Side-chain swaps in a minibinder against a Planctomycetaceae WD40 protein

The target was the anaphase-promoting complex subunit 4 WD40 domain-containing protein from Planctomycetaceae, possibly a single domain of it.

Target sequence: MALWIAIVTQENMNWLQEGQGRLPVCLWSFTTDAPLADLKLARETGEVVASDHSGGIYLIDIEGRVRALTRLGQVAREVAFADNGATIAAVSGPSSLSLMNRKLSFQWTRQLPDSILATALAPYGEHVAVSLTDGMNAIYTLGNKKHATFQTPRPLKHLAFLGTETALIGAAEYGLISKIRLDGQILWSESLWSTVGGLAVTGNGESILLAGYMHGLQMFGNDGSSAGTLMLDGTASHVGQSFHQHRIYSATLEQHLACLSKAGDLVYLLGLPEPLHRLQVTAMGDAVIVGFPSGRIMKLAML

Starting minibinder sequence: MSGKITEEEFIKLAKEFLEYQVTINPKLILSEEEIKELYEIFRNASGENESDVEQKMRMKEIMYDRLFEKLLQ

Predicted complex (target, then binder):
Amino acid sequence: MALWIAIVTQENMNWLQEGQGRLPVCLWSFTTDAPLADLKLARETGEVVASDHSGGIYLIDIEGRVRALTRLGQVAREVAFADNGATIAAVSGPSSLSLMNRKLSFQWTRQLPDSILATALAPYGEHVAVSLTDGMNAIYTLGNKKHATFQTPRPLKHLAFLGTETALIGAAEYGLISKIRLDGQILWSESLWSTVGGLAVTGNGESILLAGYMHGLQMFGNDGSSAGTLMLDGTASHVGQSFHQHRIYSATLEQHLACLSKAGDLVYLLGLPEPLHRLQVTAMGDAVIVGFPSGRIMKLAML
Amino acid sequence: MSGKITEEEFIKLAKEFLEYQVTINPKLILSEEEIKELYEIFRNASGENESDVEQKMRMKEIMYDRLFEKLLQ
Repeated sequence: MALWIAIVTQENMNWLQEGQGRLPVCLWSFTTDAPLADLKLARETGEVVASDHSGGIYLIDIEGRVRALTRLGQVAREVAFADNGATIAAVSGPSSLSLMNRKLSFQWTRQLPDSILATALAPYGEHVAVSLTDGMNAIYTLGNKKHATFQTPRPLKHLAFLGTETALIGAAEYGLISKIRLDGQILWSESLWSTVGGLAVTGNGESILLAGYMHGLQMFGNDGSSAGTLMLDGTASHVGQSFHQHRIYSATLEQHLACLSKAGDLVYLLGLPEPLHRLQVTAMGDAVIVGFPSGRIMKLAML
Repeated sequence: MSGKITEEEFIKLAKEFLEYQVTINPKLILSEEEIKELYEIFRNASGENESDVEQKMRMKEIMYDRLFEKLLQ
């Protein structure tokens, strides 16, 4: 009892000053009303969409101020945010997909025929992708028309659109990473031998990074060729990278956040007060949005 | 039918795109003259029958490439 209390309550507020390297500063902090469900950054506007377990959805501006708030009757367990900040997608219950504008007003809602595993939005919101737990995947237009469907051998847990190519990268929790053209044609697939906790792409997809609960990040090129492993001191659970990969961020099960150069050199290392829940990296890589299970969201920037 | 982005439209979209980038790093400012230079690169590299999305993606790539060059200076 006493040891448990002493461990939890001390020193957590000083963690931003106790790291190694060129440490970031906190530009803003916001805490959701309930534990955090999901968090996404619009990389062209710097705005953030967060959802929490009270059913809240928050649109947070570049200064950390809530500009729009709505409450759903169910938790938005996943959200997506188009890079241009115009379109938001939310996944509720087992199979409900909703599209919203920046005022958090619903444009449409669709029930999918199976449970939704992941969702993502194309950079300008023109397409929303969903993966289902049965391995079926669908792409819808902004106007709620089915644009494409495709089957994958494993359900895709992670989805990312490329920034400068009309293509989608999908990774299963285990055993599969694929690149898909938006008409549904699978351009390539590669086998994985690790569980995948995170997926991050550069704008042109010349580097695709996986956090696979290993002491390193697995790297792939746009053509699916393996580019080896970027070594990391810790069991990588989260990954993010800037548009050109000049900054790479990873969080570990050991509760560290590492910022690395393209060459893999440590820029900074922070010990985290909680296990990281969500990680979002700005396009230029000079800032990162971190979200914790408690509902705390912070923007950390290198000045 | 989709139309090609004009110089005026390009300048407007570029200024909107840059509004955020400057707030993080003020060295990422592009002058209007630099934006016009980027429009010429964009126009000269145009493909036939580009969709609106394809044009915006190519513009984004040109913009981020220039900002990245400034970041390294």

All structures and effects described here are model predictions, and none was tested in an experiment.

The first mutant combined Y20F, K56L and M57R in the binder and scored far below the starting design. Y20, in the first helix, had rested on target E44, T45, G46 and I62. In the third helix, K56 had made a backbone hydrogen bond to target Y124, and M57 had lain against target P123 and the loop from G163 to T166. The mutant could not be placed reliably on the target, so no single swap could be blamed.

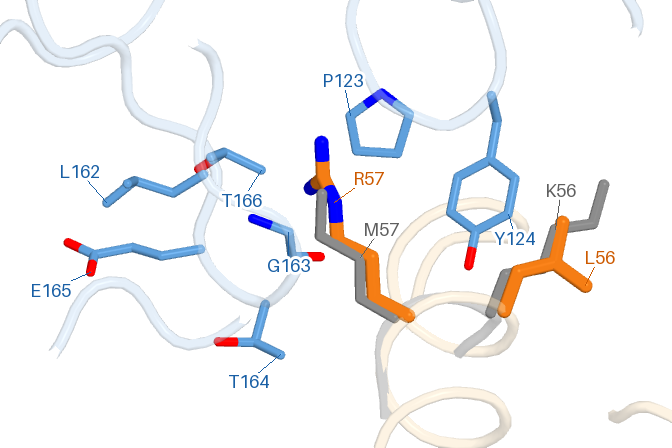
M57R and K56L near target P123, Y124 and L162 to T166, with old side chains in gray, new ones in orange and target residues in blue. These views use one predicted model apiece and draw its polar contacts as dashes; the description keeps to bonds found in a majority of the models.

E61Y, in the third helix of the starting design, was predicted to impair binding. The glutamate had touched only target T164, whereas the tyrosine also reached G203, N204, F243 and H244, hydrogen bonding to N204 and H244. However, the binder shifted, and its K60 lost a salt bridge to target D83 and contact with F243. The ring probably gained its contacts at the expense of the fit nearby.

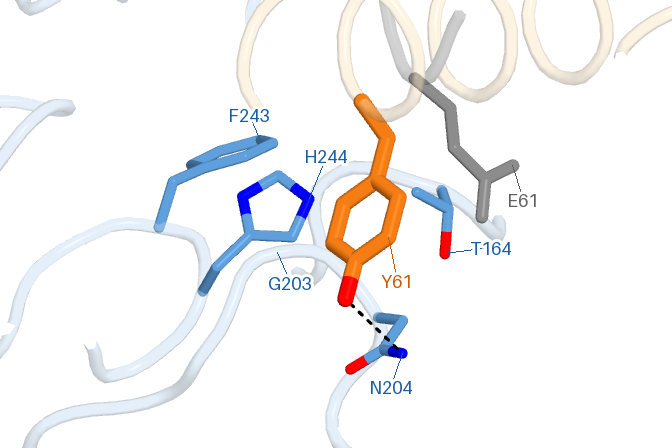
E61Y with target T164, G203, N204, F243 and H244.

V53A scored about level with the starting design and was not kept. The valine, also in the third helix, had packed against target E126, which the smaller alanine only grazed. That contact appeared to contribute little.

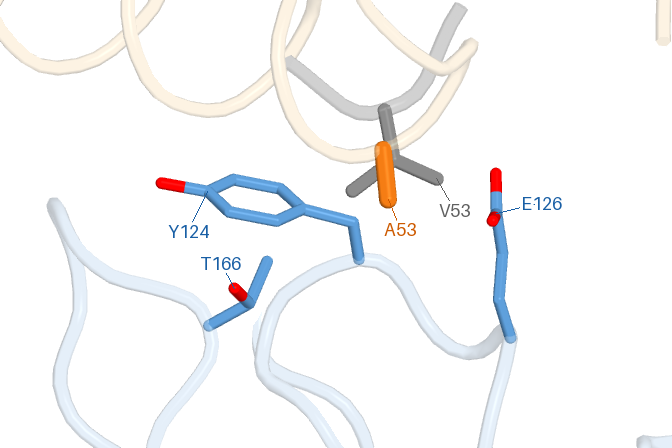
V53A with target Y124, E126 and T166.

K56L on its own left predicted binding essentially unchanged and was also set aside. Leucine kept both the packing against target Y124 and the backbone hydrogen bond, which needs no particular side chain. The lysine's charge thus seemed dispensable, making this swap an unlikely sole cause of the first mutant's result.

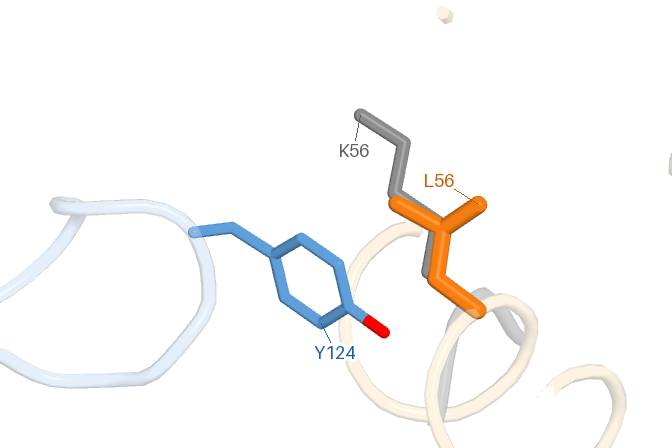
K56L beside target Y124.

F68L, late in the third helix, was predicted to improve binding and gave the best design so far. Leucine lay against target H244 and H246 just as phenylalanine had, while binder L28 lost contact with target M284 and binder L71 with H246. A smaller aliphatic side chain may sit more easily beside the histidines, but the contacts did not explain the gain.

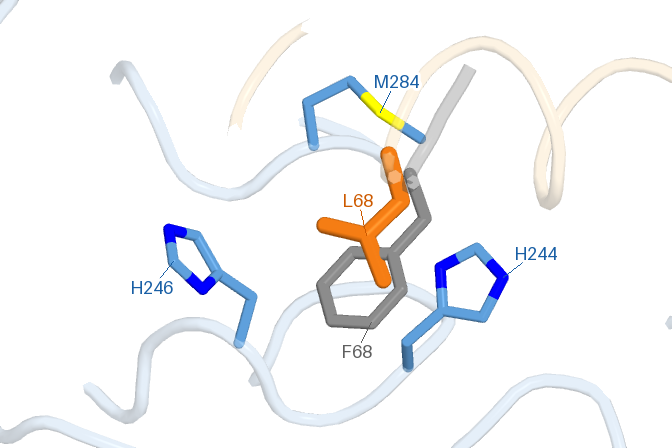
F68L with target H244, H246 and M284.

With Y20H, Q21E and K60R added, the mutant scored above the F68L design, and all three swaps were carried forward. Where Y20 had packed on target E44 and T45, H20 hydrogen bonded to the backbone of R43 and lay against T45, G46 and I62. Q21 had lacked a steady partner, and E21 reached target M284, although this put its charge near the similarly charged D286. In the preceding model K60 had paired only with target E44, whereas R60 formed salt bridges to E44 and D83 and hydrogen bonded to the G163 backbone. Arginine's broad guanidinium group suits such a cluster of acceptors, but its share of the gain was not isolated.

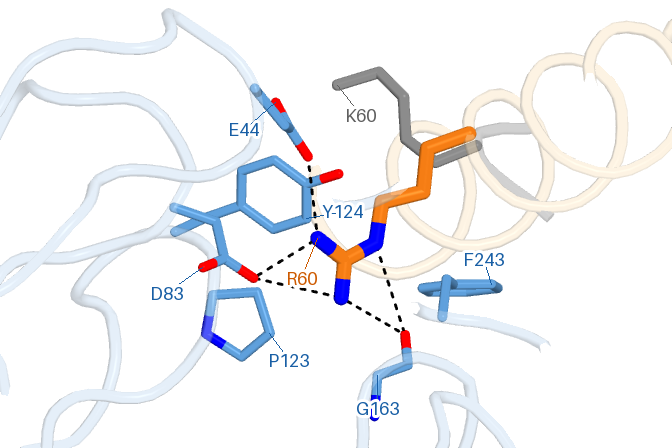
K60R among target E44, D83, P123, Y124, G163 and F243.

The next mutant added F17I, S46V and L71Q and was predicted to bind better, becoming the best design so far. I17 touched target E44 as F17 had, and binder position 46, in a loop, made no lasting contact with either side chain. L71 had simply packed on target H246, but Q71 also lay against M284 and hydrogen bonded to its backbone and to D286. Binder E21, N25 and L28 gained contacts with the same target loop. An amide can satisfy polar groups that leucine cannot, which made L71Q a plausible contributor, though it was never tested alone.

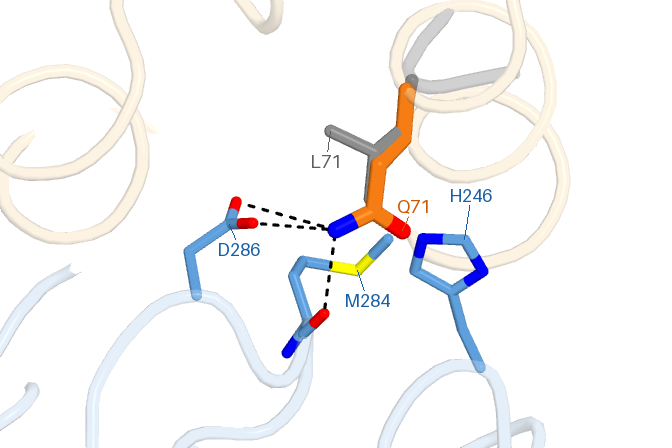
L71Q with target H246, M284 and D286.

N25D, K56R and R60Y together scored far below the best design so far. In the loop after the binder's first helix, N25 had hydrogen bonded to target D286, and D25 replaced that bond with a meeting of negative charges. Y60 still packed on target E44 and F243 but lacked the arginine's salt bridges and its bond to G163. R56 kept its hold on target Y124 and picked up a salt bridge to E44, which evidently did not compensate. Repulsion and lost charge pairing could both have contributed.

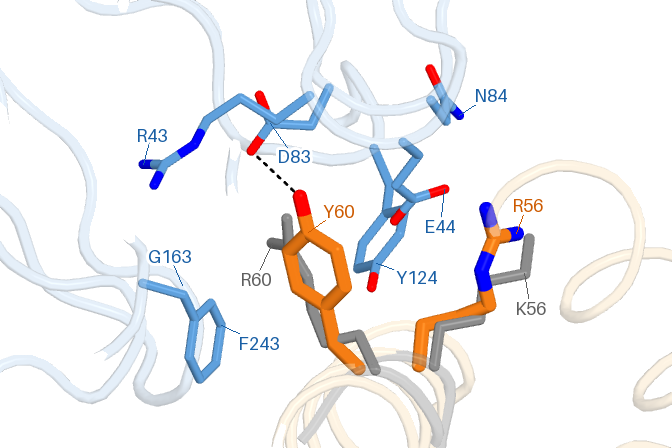
R60Y and K56R with target R43, E44, D83, Y124, G163 and F243.

A mutant carrying I24D, M57Q and R60Q was predicted to bind far worse. I24, in the first helix, had rested on target D286, A287 and K299, so an aspartate there risked repulsion from D286. M57Q made a broadly packed side chain more polar, and R60Q removed the charge that had paired with target E44 and D83. No dependable complex emerged, so these explanations rested on the old contacts alone.

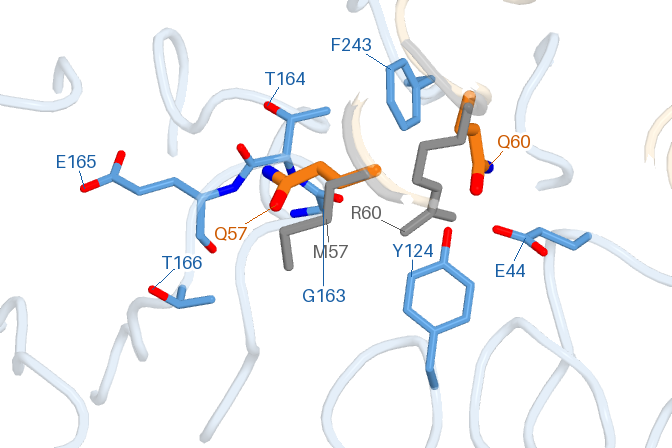
R60Q and M57Q, laid onto the earlier design's pose, near target E44, Y124, G163 to T166 and F243.

Combining E21D, I24F and M57V was predicted to impair binding severely. F24 extended the isoleucine's contacts to target L27, A301 and L303, but the shorter D21 no longer reached M284, and V57 retained only G163 and T164 of the methionine's partners. Binder H20 also lost its bond to target R43. Either the shortened side chains or displacement by the bulky ring might have outweighed the new packing.

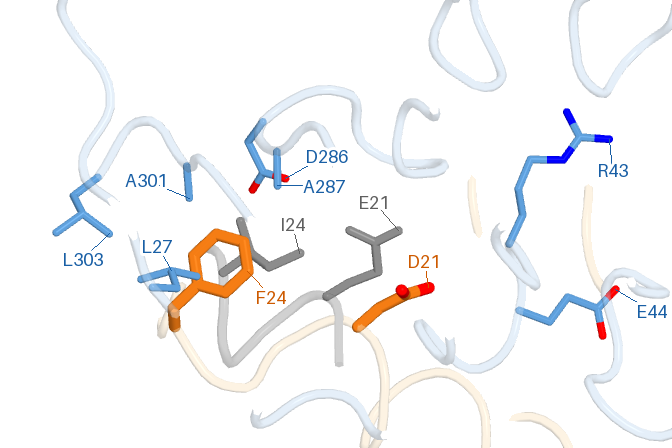
I24F and E21D with target L27, R43, E44, D286, A287, A301 and L303.

H20R, V53N and L68Y likewise gave a mutant that scored far below the best design so far. R20 formed a salt bridge with target E44 but gave up the histidine's bond to R43 and its packing on G46 and I62, while binder E21 lost its bond to target M284. N53 scarcely reached target E126, and Y68 put an aromatic ring back against H244 and H246. Since trimming V53 had cost little, positions 20 and 68 were the likelier causes.

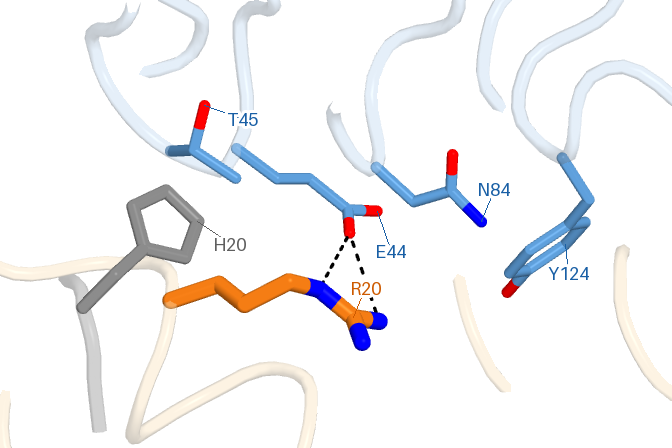
H20R near target E44, T45, N84 and Y124, with the old binder laid onto the new pose.

M57K made no appreciable difference to predicted binding, and methionine was retained. Lysine still packed on target P123 and T164, and exchanged the remaining packing for a salt bridge to E126 and a hydrogen bond to T166. Binder R60 lost its bond to target G163. The gains and losses seemed to cancel, suggesting that this site could accept a long, flexible side chain even with a positive charge.

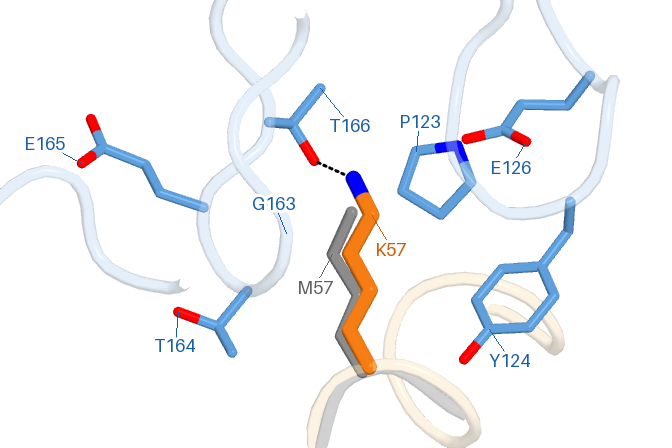
M57K with target P123, Y124, E126 and G163 to T166.

L67M, in the third helix, scored on a par with the best design so far and was not adopted. Both side chains packed on target M284, and contacts elsewhere were reshuffled with little net effect. Either flexible hydrophobic residue appeared adequate here.

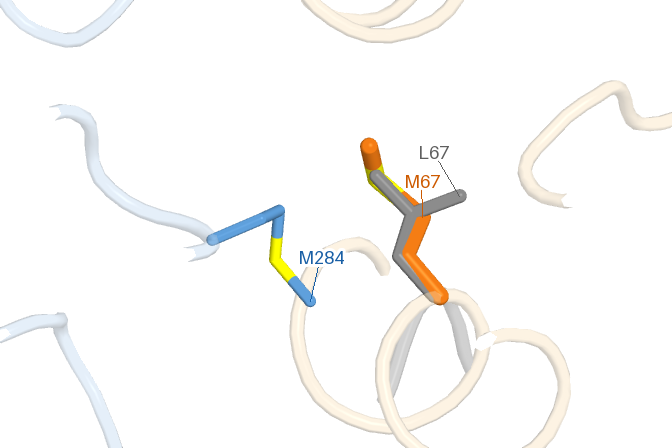
L67M beside target M284.

Predicted binding was also about the same with T23N, which was not kept. The threonine, in the first helix, had only brushed target I62. Asparagine packed against it, but binder H20 lost its own contact with I62 and touched target T282, so the exchange apparently brought no net benefit.

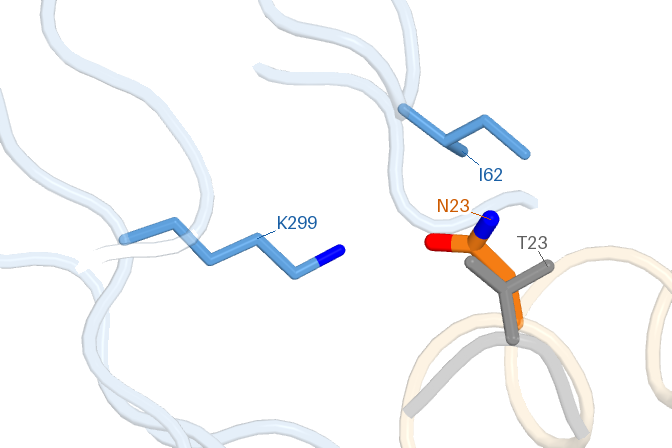
T23N with target I62 and K299.

The mutant with E21N, I24V and L67Y was predicted to bind much worse. N21 lost the glutamate's hydrogen bond to target M284, and V24 still touched D286 but no longer A287 or K299. Y67 packed on M284 as leucine had. Binder H20 and N25 lost their bonds to target R43 and D286, respectively. The shorter side chains may have loosened the first helix, although a cost from the tyrosine could not be excluded.

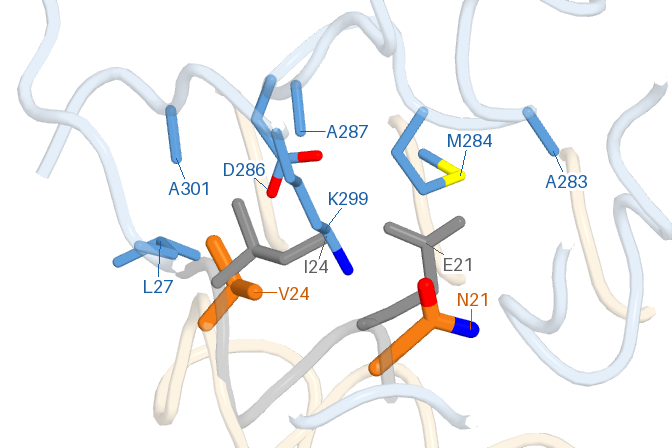
I24V and E21N with target L27, A283, M284, D286, A287, K299 and A301.

H20Y, M57K and L68F jointly scored far below the best design so far. Y20 packed on target E44, T45, G46 and I62 without the histidine's bond to R43, and binder E21 lost its grip on target M284. K57 again paired with target E126, and F68 touched the same histidines as leucine. Because M57K alone had been neutral and F68L alone favorable, the restored aromatic residues were the more probable causes.

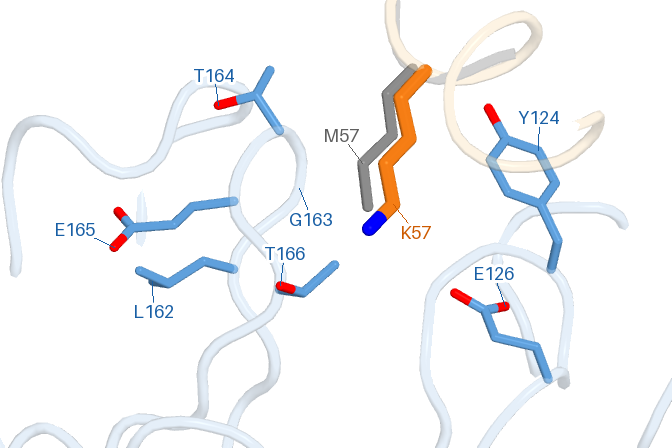
M57K with target Y124, E126 and L162 to T166.

M57R, L67G and L68V together were predicted to impair binding heavily, and the binder had no reliable placement. Glycine removed the side chain that had covered target M284, and valine shortened the one facing H244 and H246. Both also favor helices less than leucine does. Arginine at binder position 57, beside the target's G163 loop, had featured in the first mutant too and may be too bulky there, but it was never tested alone.

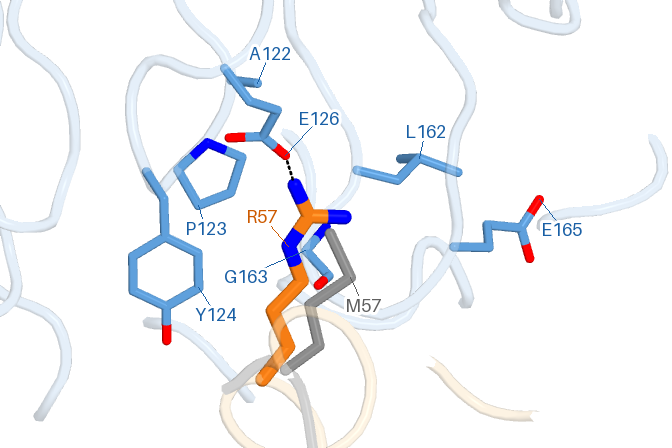
M57R near target A122, P123, Y124, E126, L162, G163 and E165.

The best design overall carried F17I, Y20H, Q21E, S46V, K60R, F68L and L71Q. It scored far above the starting design, and its interface was modelled with confidence.

Final sequence: MSGKITEEEFIKLAKEILEHEVTINPKLILSEEEIKELYEIFRNAVGENESDVEQKMRMREIMYDRLLEKQLQ

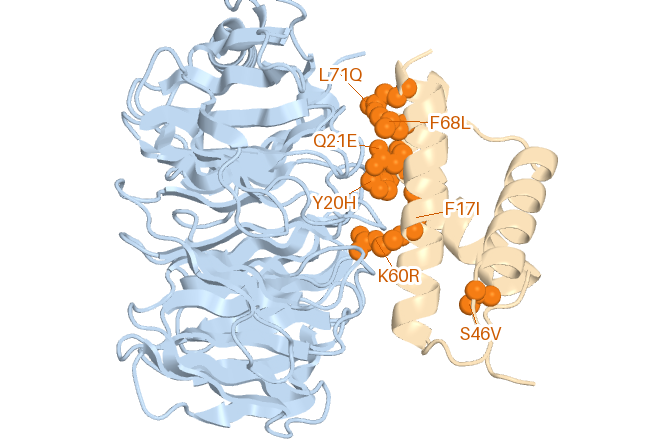
The whole final complex, with the target in pale blue, the binder in pale orange and side chains that differ from the start as orange spheres.

Overall, the predictions favored a binder that engaged this target through its first and third helices. In the first, they favored histidine at position 20 to bond with the target's R43 backbone, glutamate at 21 to reach M284, and isoleucine at 24 against D286, A287 and K299, followed by a neutral hydrogen-bonding partner for D286 at 25. In the third, they favored a long, flexible methionine or lysine at 57 and arginine at 60 to pair with target E44 and D83. Binder Y64 and D65, never varied, lay against target F243, A283 and M284 and bonded to H244, respectively. Leucine or methionine suited position 67, leucine suited 68, and glutamine at 71 tied the helix to target M284 and D286. Positions 23, 53 and 56 tolerated the single swaps tried.

The predictions disfavored tyrosine at binder position 61 and phenylalanine at 68, the two preferences shown by single swaps. With less certainty, since the swaps came in groups, they argued against aspartate at 24 or 25 near target D286, loss of the positive charge at 60, arginine at 57, and shorter side chains at 21, 24 and 57. Added contacts did not reliably improve predicted binding when existing hydrogen bonds and salt bridges were lost along the way.